Researcher: A loop tryptophan sits among the aromatic and methionine side chains of this site on a bacterial cupin type-1 domain-containing protein. The binder is a helical minibinder of 77 residues.

The target sequence is: MFQGSPPSSLESQMVSDPYGSIKPPFTHQLLRQKPITTSGGTVRIVDSRNFPISKTIAAALVEVKPGGMREMHWHPNNDEWQYYLTGTAKMTVFGAGGTARTFNYRAGDVGYVPFGMGHYIQNIGQTSLWFLEIFKSDRFADISLNQWMALTPPQLVKEHLHVDEAMIRALHKKKNHLS

The starting design is: ETEAQRQLRLIEAYLAAVRSSSEPLNELAKAFYPVLRVYYIMVDPEGRKTVSQADLKRFLRLAKRFDDLAYEEARKQ

Co-folded model of the target and the binder:
């Protein structure tokens, strides 16, 4: 289980100006960042937008509450590397050739999703699942079917795609990183 | 038959097999890639021109059905 405080012996070695006077800073206090919060959990995104030095690596710290799921999504250009911090997870990946594969994960386990493969991650335990997602990219990005339809303003979708409002609302009801 | 129409036919066939399959997640995985192909046709301005209003309505209906079935299968675990 990870801890948020350094040992006291490490504190005696810490610098008085942890961010330095020379920009950009090489540090980011992710746990102090306000999360994106949903009923299913939290997401803290760190990439070049809020951590300018991180021009080739993007990450998300994800909490999934019991009974929650990280919804179906994929990453078009970047493999996803994962590290599981606590809790228990089940991930299903839709492989090339039309075969689904399902794997279990616990603290200390590493997960990997090749780019373009659809996947979802389910918390199968009774405590919160915490894991890291890491990408070789300047930006955290995922694509979900619901997110694609939500990126088009409802009126634009209605007018240009000629879809009634009931369908638009149904597509938005599951829009989030967690459900 | 347009490329989008061909992919829509595949999606419908794979989704129809999900609930009767001994491996429903595999049928969903087979459906996923045609869904992805239609998505990319539609985000391309030239590809979007090849998608009729009827085909678009069909895609949105099938995409929602795919999402509902995937969620249902995930919850069985």
């Amino acid at each position: 289980m990870f801890q948020g405080s350094p040992p006291s012996s490490l504190e005696s070695q810490m610098v008085s100006d942890p961010y330095g006077s020379i920009k950009p800073p090489f540090t980011h206090q992710l746990l102090r960042q306000k999360p994106i919060t949903t009923s299913g959990g939290t997401v803290r995104i760190v990439d070049s937008r809020n951590f300018p030095i991180s021009k080739t690596i993007a990450a998300a710290l994800v909490e999934v509450k019991p009974g929650g799921m990280r919804e179906m999504h994929w990453h078009p250009n970047n493999d996803e590397w994962q590290y599981y911090l606590t809790g228990t997870a089940k991930m299903t990946v839709f492989g090339a050739g039309g075969t689904a594969r399902t794997f279990n994960y616990r603290a200390g386990d590493v997960g990997y999703v090749p780019f373009g493969m659809g996947h979802y991650i389910q918390n199968i335990g009774q405590t919160s699942l915490w894991f890291l997602e890491i990408f070789k990219s300047d930006r955290f990005a995922d694509i979900s079917l619901n997110q694609w339809m939500a990126l088009t303003p409802p009126q634009l979708v209605k007018e240009h795609l000629h879809v009634d409002e009931a369908m638009i609302r149904a597509l938005h009801k599951k829009k989030n990183h967690l459900s | 038959e347009t490329e989008a129409q061909r992919q829509l036919r595949l999606i419908e066939a794979y989704l129809a097999a999900v609930r009767s399959s001994s491996e429903p997640l595999n049928e969903l995985a087979k459906a996923f890639y045609p869904v992805l192909r239609v998505y990319y046709i539609m985000v391309d301005p030239e590809g979007r021109k090849t998608v009729s209003q009827a085909d678009l309505k069909r895609f949105l209906r099938l995409a929602k059905r795919f999402d509902d079935l995937a969620y249902e299968e995930a919850r069985k675990q």

Modeller: All structures and outcomes here are computed predictions, with no experiment behind them.

Researcher: The first round is K76A, in the binder's fourth helix, where Lys76 has no lasting contact with the target. Which direction does predicted binding move?

Modeller: Downward. The variant has no reliable placement on the target, which the contacts don't explain. The starting design stays.

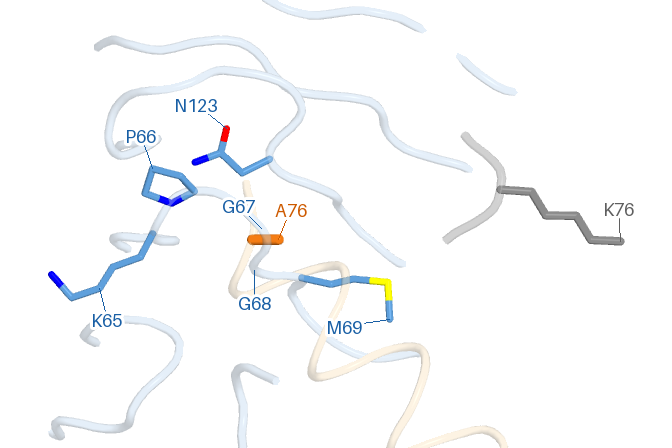
K76A overlaid on the earlier pose near target Gly67 and Met69, with the old side chain gray, the new one orange and target residues blue. Dashes in these pictures mark polar contacts in a single prediction; a bond that most other predictions lack is treated as absent in the text.

Researcher: Arg61, in the same helix, also makes no steady contact. Would R61V hurt the binder's grip?

Modeller: No, predicted binding holds about steady. Valine doesn't engage the target either, and binder Met42 loses touch with target Trp148. The mutation isn't kept.

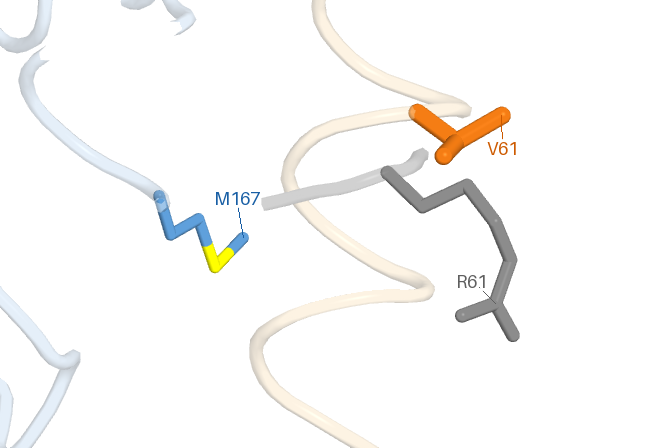
R61V beside target Met167.

Researcher: Leu36, in the binder's second helix, rests against the target's loop tryptophan, Trp74. Is it true that L36G would leave binding unaffected?

Modeller: No, binding is predicted to drop, and no convincing complex forms. Glycine probably gives up the packing on the tryptophan and loosens the helix too.

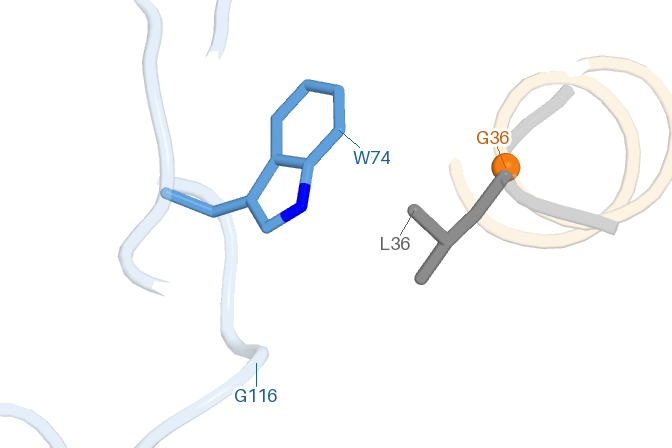
L36G with target Trp74 and Gly116.

Researcher: And with L36K, replacing that same leucine against Trp74, which way does binding go?

Modeller: Upward in the prediction, making this the best design so far. Lys36 still lies against Trp74 and adds a hydrogen bond to the backbone of target Gly116. Its carbon chain likely does leucine's job while its amine reaches a polar partner. Elsewhere, binder Leu60 gains target Trp148, while binder Arg48 and Leu56 lose target Leu161 and Val163, respectively. L36K carries forward.

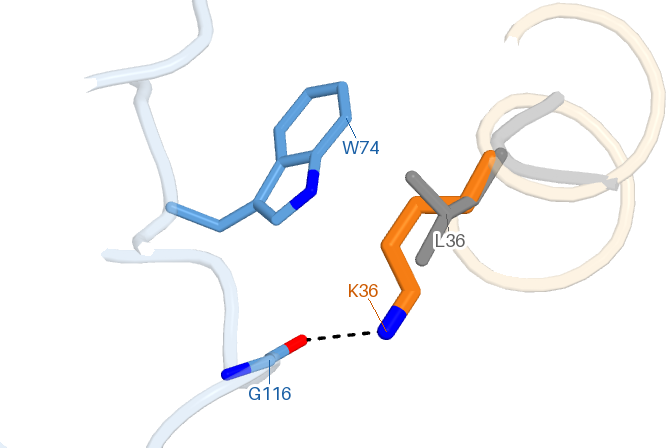
L36K with target Trp74 and Gly116.

Researcher: Val35, next door in the binder, touches target Leu145. Would V35L weaken the hold?

Modeller: Yes, modelled binding weakens, so valine stays. Leu35 still meets Leu145, and binder Tyr33 gains target Gly95, but binder Phe32 loses target Met117. The longer side chain may nudge the helix out of position.

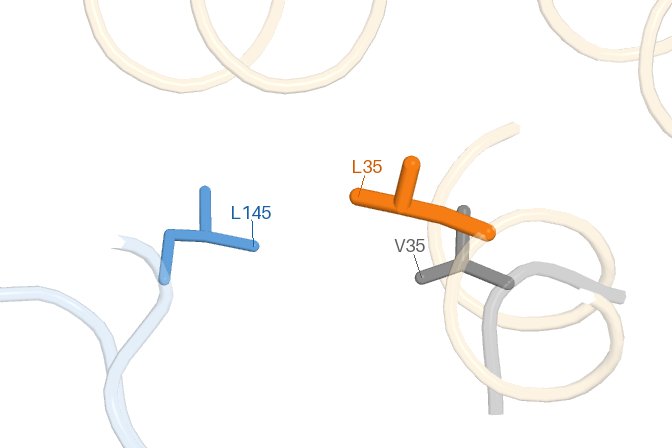
V35L beside target Leu145.

Researcher: Leu28, earlier in that helix, sits against Phe94 on a target strand. Would L28I leave binding unchanged?

Modeller: No, predicted binding falls sharply, with no dependable bound arrangement. Isoleucine is the same size but branches closer to the backbone, so shape is the likely problem.

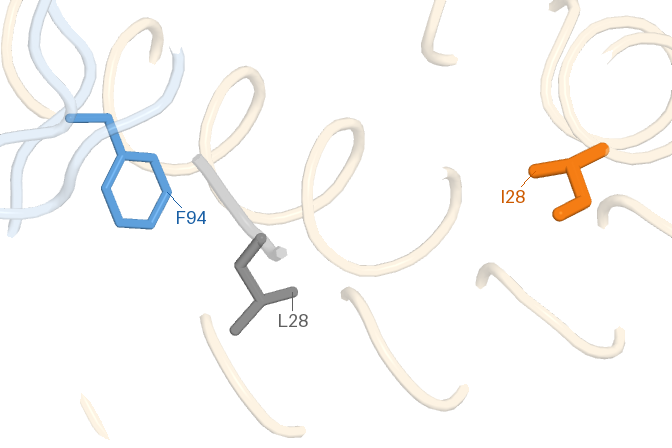
L28I overlaid on the earlier pose beside target Phe94.

Researcher: Ala74, in the binder's fourth helix, touches target Tyr120, and its backbone hydrogen-bonds to target Gln122. Where does A74R take binding?

Modeller: Far downward, by prediction. The binder no longer settles clearly on the site. Arginine probably can't fit where the helix comes so close to the target's strands.

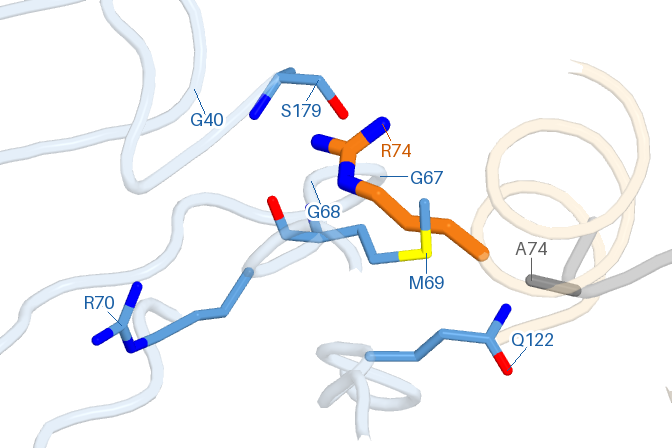
A74R overlaid on the earlier pose near target Met69, Arg70 and Gln122.

Researcher: Tyr71, a turn back along that helix, leans on target Met69. Would Y71V hurt the grip?

Modeller: No, it is predicted to improve it. Val71 keeps the Met69 contact, so a compact hydrophobic group seems sufficient, though the contacts don't explain the gain. The best design so far now carries L36K and Y71V.

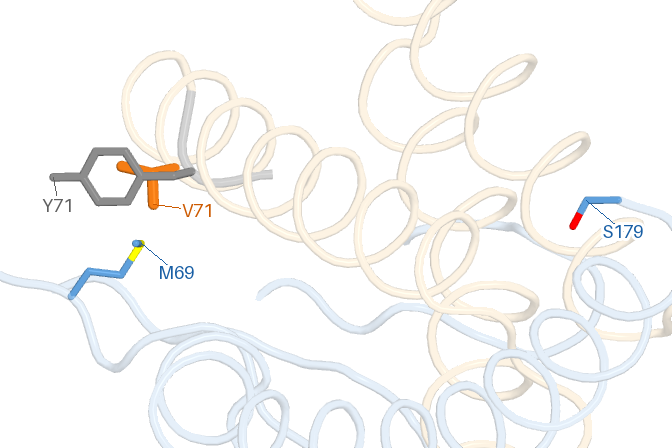
Y71V with target Met69 and Ser179.

Researcher: Tyr40, in the binder's second helix, hydrogen-bonds to target Trp74 and packs against both it and Ile143. Is binding indifferent to Y40W?

Modeller: No, computed binding drops steeply, and the placement becomes uncertain. Tryptophan lacks the hydroxyl, and its larger ring may crowd this spot.

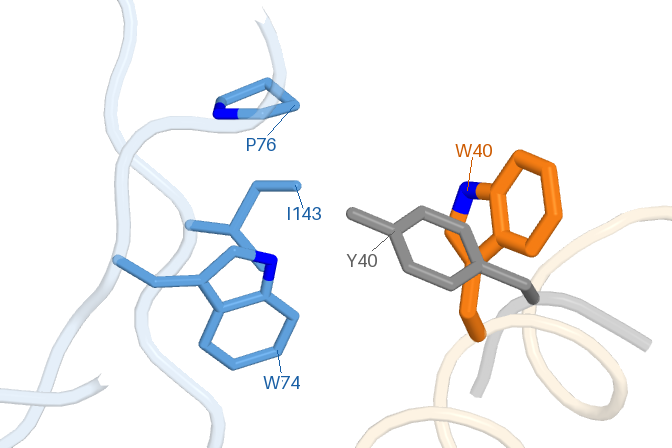
Y40W overlaid on the earlier pose with target Trp74, Pro76 and Ile143.

Researcher: Tyr33, on the same helix, lies against target Gly95 and hydrogen-bonds to the backbone there and at Ala96. Which direction does binding move with Y33W?

Modeller: Steeply downward in the model, with no trustworthy complex. Tryptophan probably can't reproduce tyrosine's hydrogen-bond geometry against that stretch of backbone.

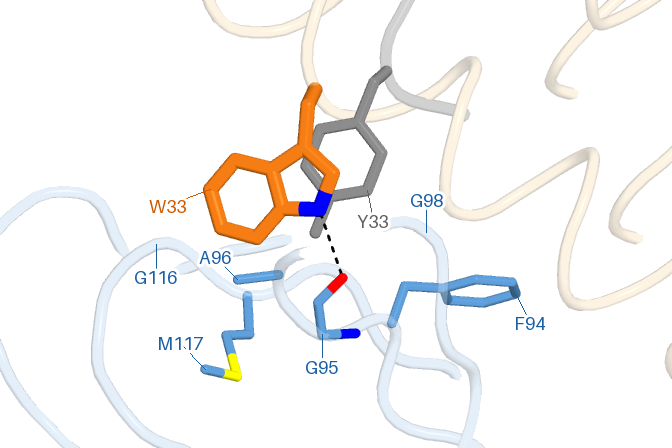
Y33W near target Phe94, Gly95 and Ala96.

Researcher: Tyr39, also in the binder's second helix, spans target Trp74, Ile143 and Trp148. Would Y39V loosen the grip?

Modeller: Yes, predicted binding is much weaker, and no clear pose emerges. Valine is probably too short to bridge the two tryptophans.

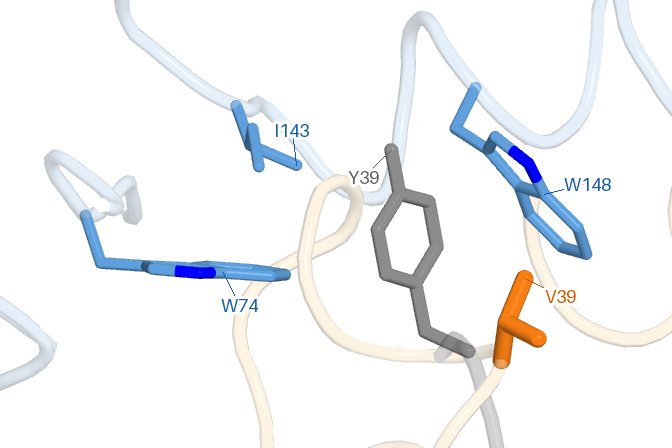
Y39V overlaid on the earlier pose with target Trp74, Ile143 and Trp148.

Researcher: Y39L puts leucine in place of that bridging tyrosine. Would it leave binding level with the best design so far?

Modeller: No, a large drop is predicted, again without a reliable placement. Leucine reaches further than valine, but it may be a poor substitute for a flat ring between aromatic partners.

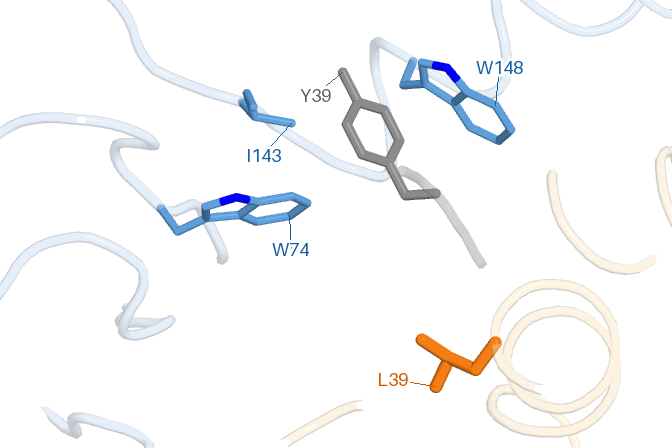
Y39L overlaid on the earlier pose with target Trp74, Ile143 and Trp148.

Researcher: Y39F removes only the hydroxyl from the same tyrosine. Which way does binding move?

Modeller: Far downward in the prediction, and the pose is again unresolved. In this design the ring alone seems insufficient. Tyr39 shows no hydrogen bond to the target, so the contacts don't say why. Tyrosine stays.

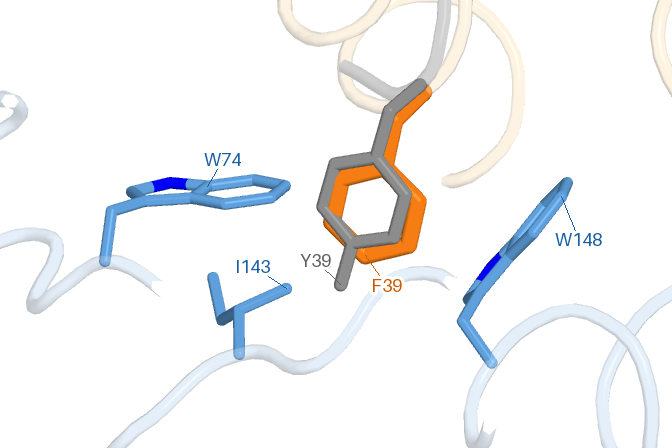
Y39F overlaid on the earlier pose with target Trp74, Ile143 and Trp148.

Researcher: Ala70, in the binder's fourth helix, only grazes target Tyr120. Would A70V hurt binding?

Modeller: No, predicted binding improves greatly. Val70 nestles against target Met72, Phe94 and Tyr120, and binder Asp67 gains a hydrogen bond to the backbone of target Asn146. The two extra methyl groups likely fill a hydrophobic hollow that alanine leaves open. A70V joins L36K and Y71V in the best design so far.

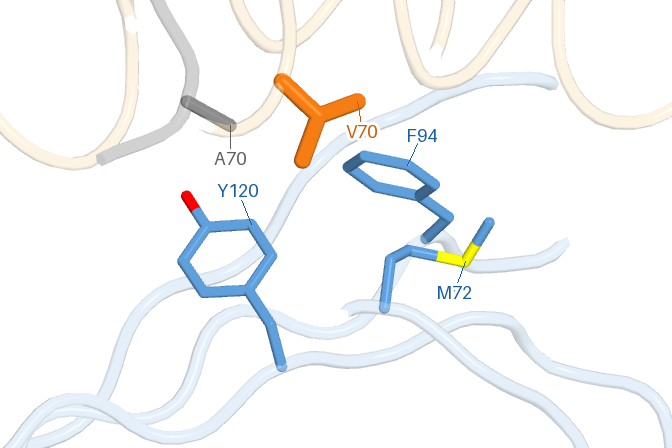
A70V with target Met72, Phe94 and Tyr120.

Researcher: Lys57, earlier in that helix, rests on target Leu161. Is it true that K57G would leave binding unaffected?

Modeller: Yes, essentially, as modelled. Gly57 just brushes target His160. Binder Leu56, Leu60 and Arg61 pick up contacts nearby, while binder Ala63 and Val71 lose target Met149 and Met69, respectively. These shifts may cancel out, and lysine is retained.

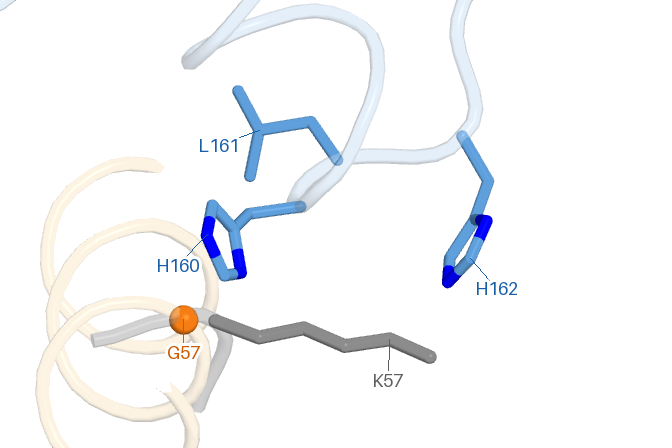
K57G near target His160, Leu161 and His162.

Researcher: Arg48, in the binder's third helix, has no persistent target contact in this design. Where does binding go with R48Y?

Modeller: Nowhere much; the prediction stays about flat. Tyr48 reaches target His160, but that contact apparently adds little, and the mutation isn't carried forward.

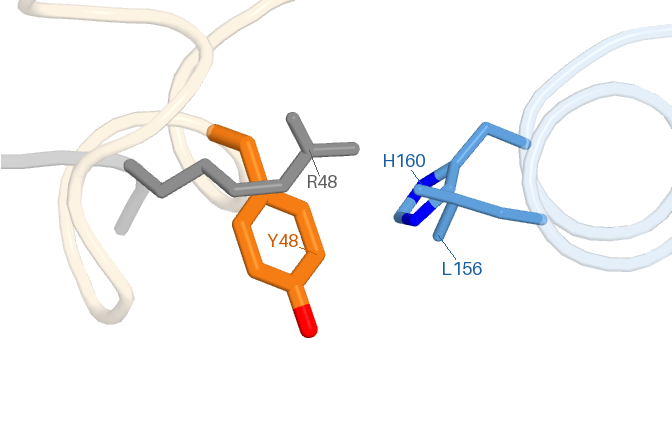
R48Y with target Leu156 and His160.

Researcher: This round applies Y39F to the design containing Val70, where binder Tyr39 touches target Trp74, Ile143, Leu145 and Trp148. Would it hurt the grip here?

Modeller: No, binding is expected to hold about steady. Phe39 keeps the same partners, although binder Met42 loses target Trp148. Only A70V separates this from the earlier Y39F variant, so the added packing may anchor the binder well enough to spare the hydroxyl. With no clear gain, Tyr39 stays.

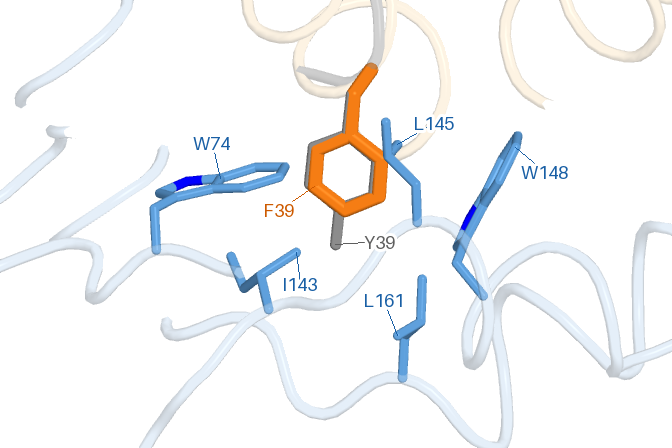
Y39F with the previous binder overlaid on the new pose, among target Trp74, Ile143, Leu145 and Trp148.

Researcher: Which design ranks best overall?

Modeller: The one with L36K, A70V and Y71V. Its predicted binding is far better than the starting design's, and its interface is modelled with confidence.

Its sequence is: ETEAQRQLRLIEAYLAAVRSSSEPLNELAKAFYPVKRVYYIMVDPEGRKTVSQADLKRFLRLAKRFDDLVVEEARKQ

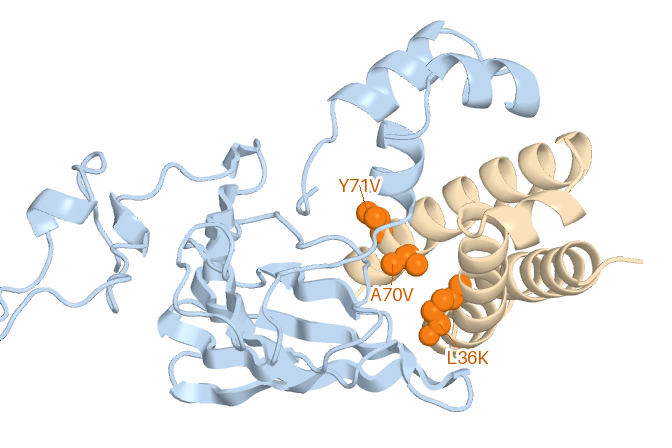
The whole final complex, with the target pale blue, the binder pale orange and the side chains that differ from the start as orange spheres.

Researcher: What does this target want from a binder?

Modeller: The predictions favor two helices presenting closely fitted hydrophobic side chains, supported by hydrogen bonds that mostly go to the target's backbone. On the binder's second helix, Phe32, Lys36, Tyr39 and Tyr40 gather around target Trp74. Position 36 does best with a long chain ending in a hydrogen-bond donor. Position 39 favors a ring reaching across to target Trp148, with tyrosine the safer choice and phenylalanine tolerated only once Val70 is present.

On the binder's fourth helix, they favor compact residues: valine at 70 against target Met72, Phe94 and Tyr120, valine at 71 against target Met69, and alanine at 74 beside target Gln122. The mutations at binder positions 48, 57 and 61 make little predicted difference.

The predictions argue against tryptophan at binder positions 33 and 40, leucine at 35 and arginine at 74, all of which add bulk. They also disfavor glycine at 36, valine or leucine at 39, isoleucine at 28 and, for reasons the contacts don't reveal, alanine at 76.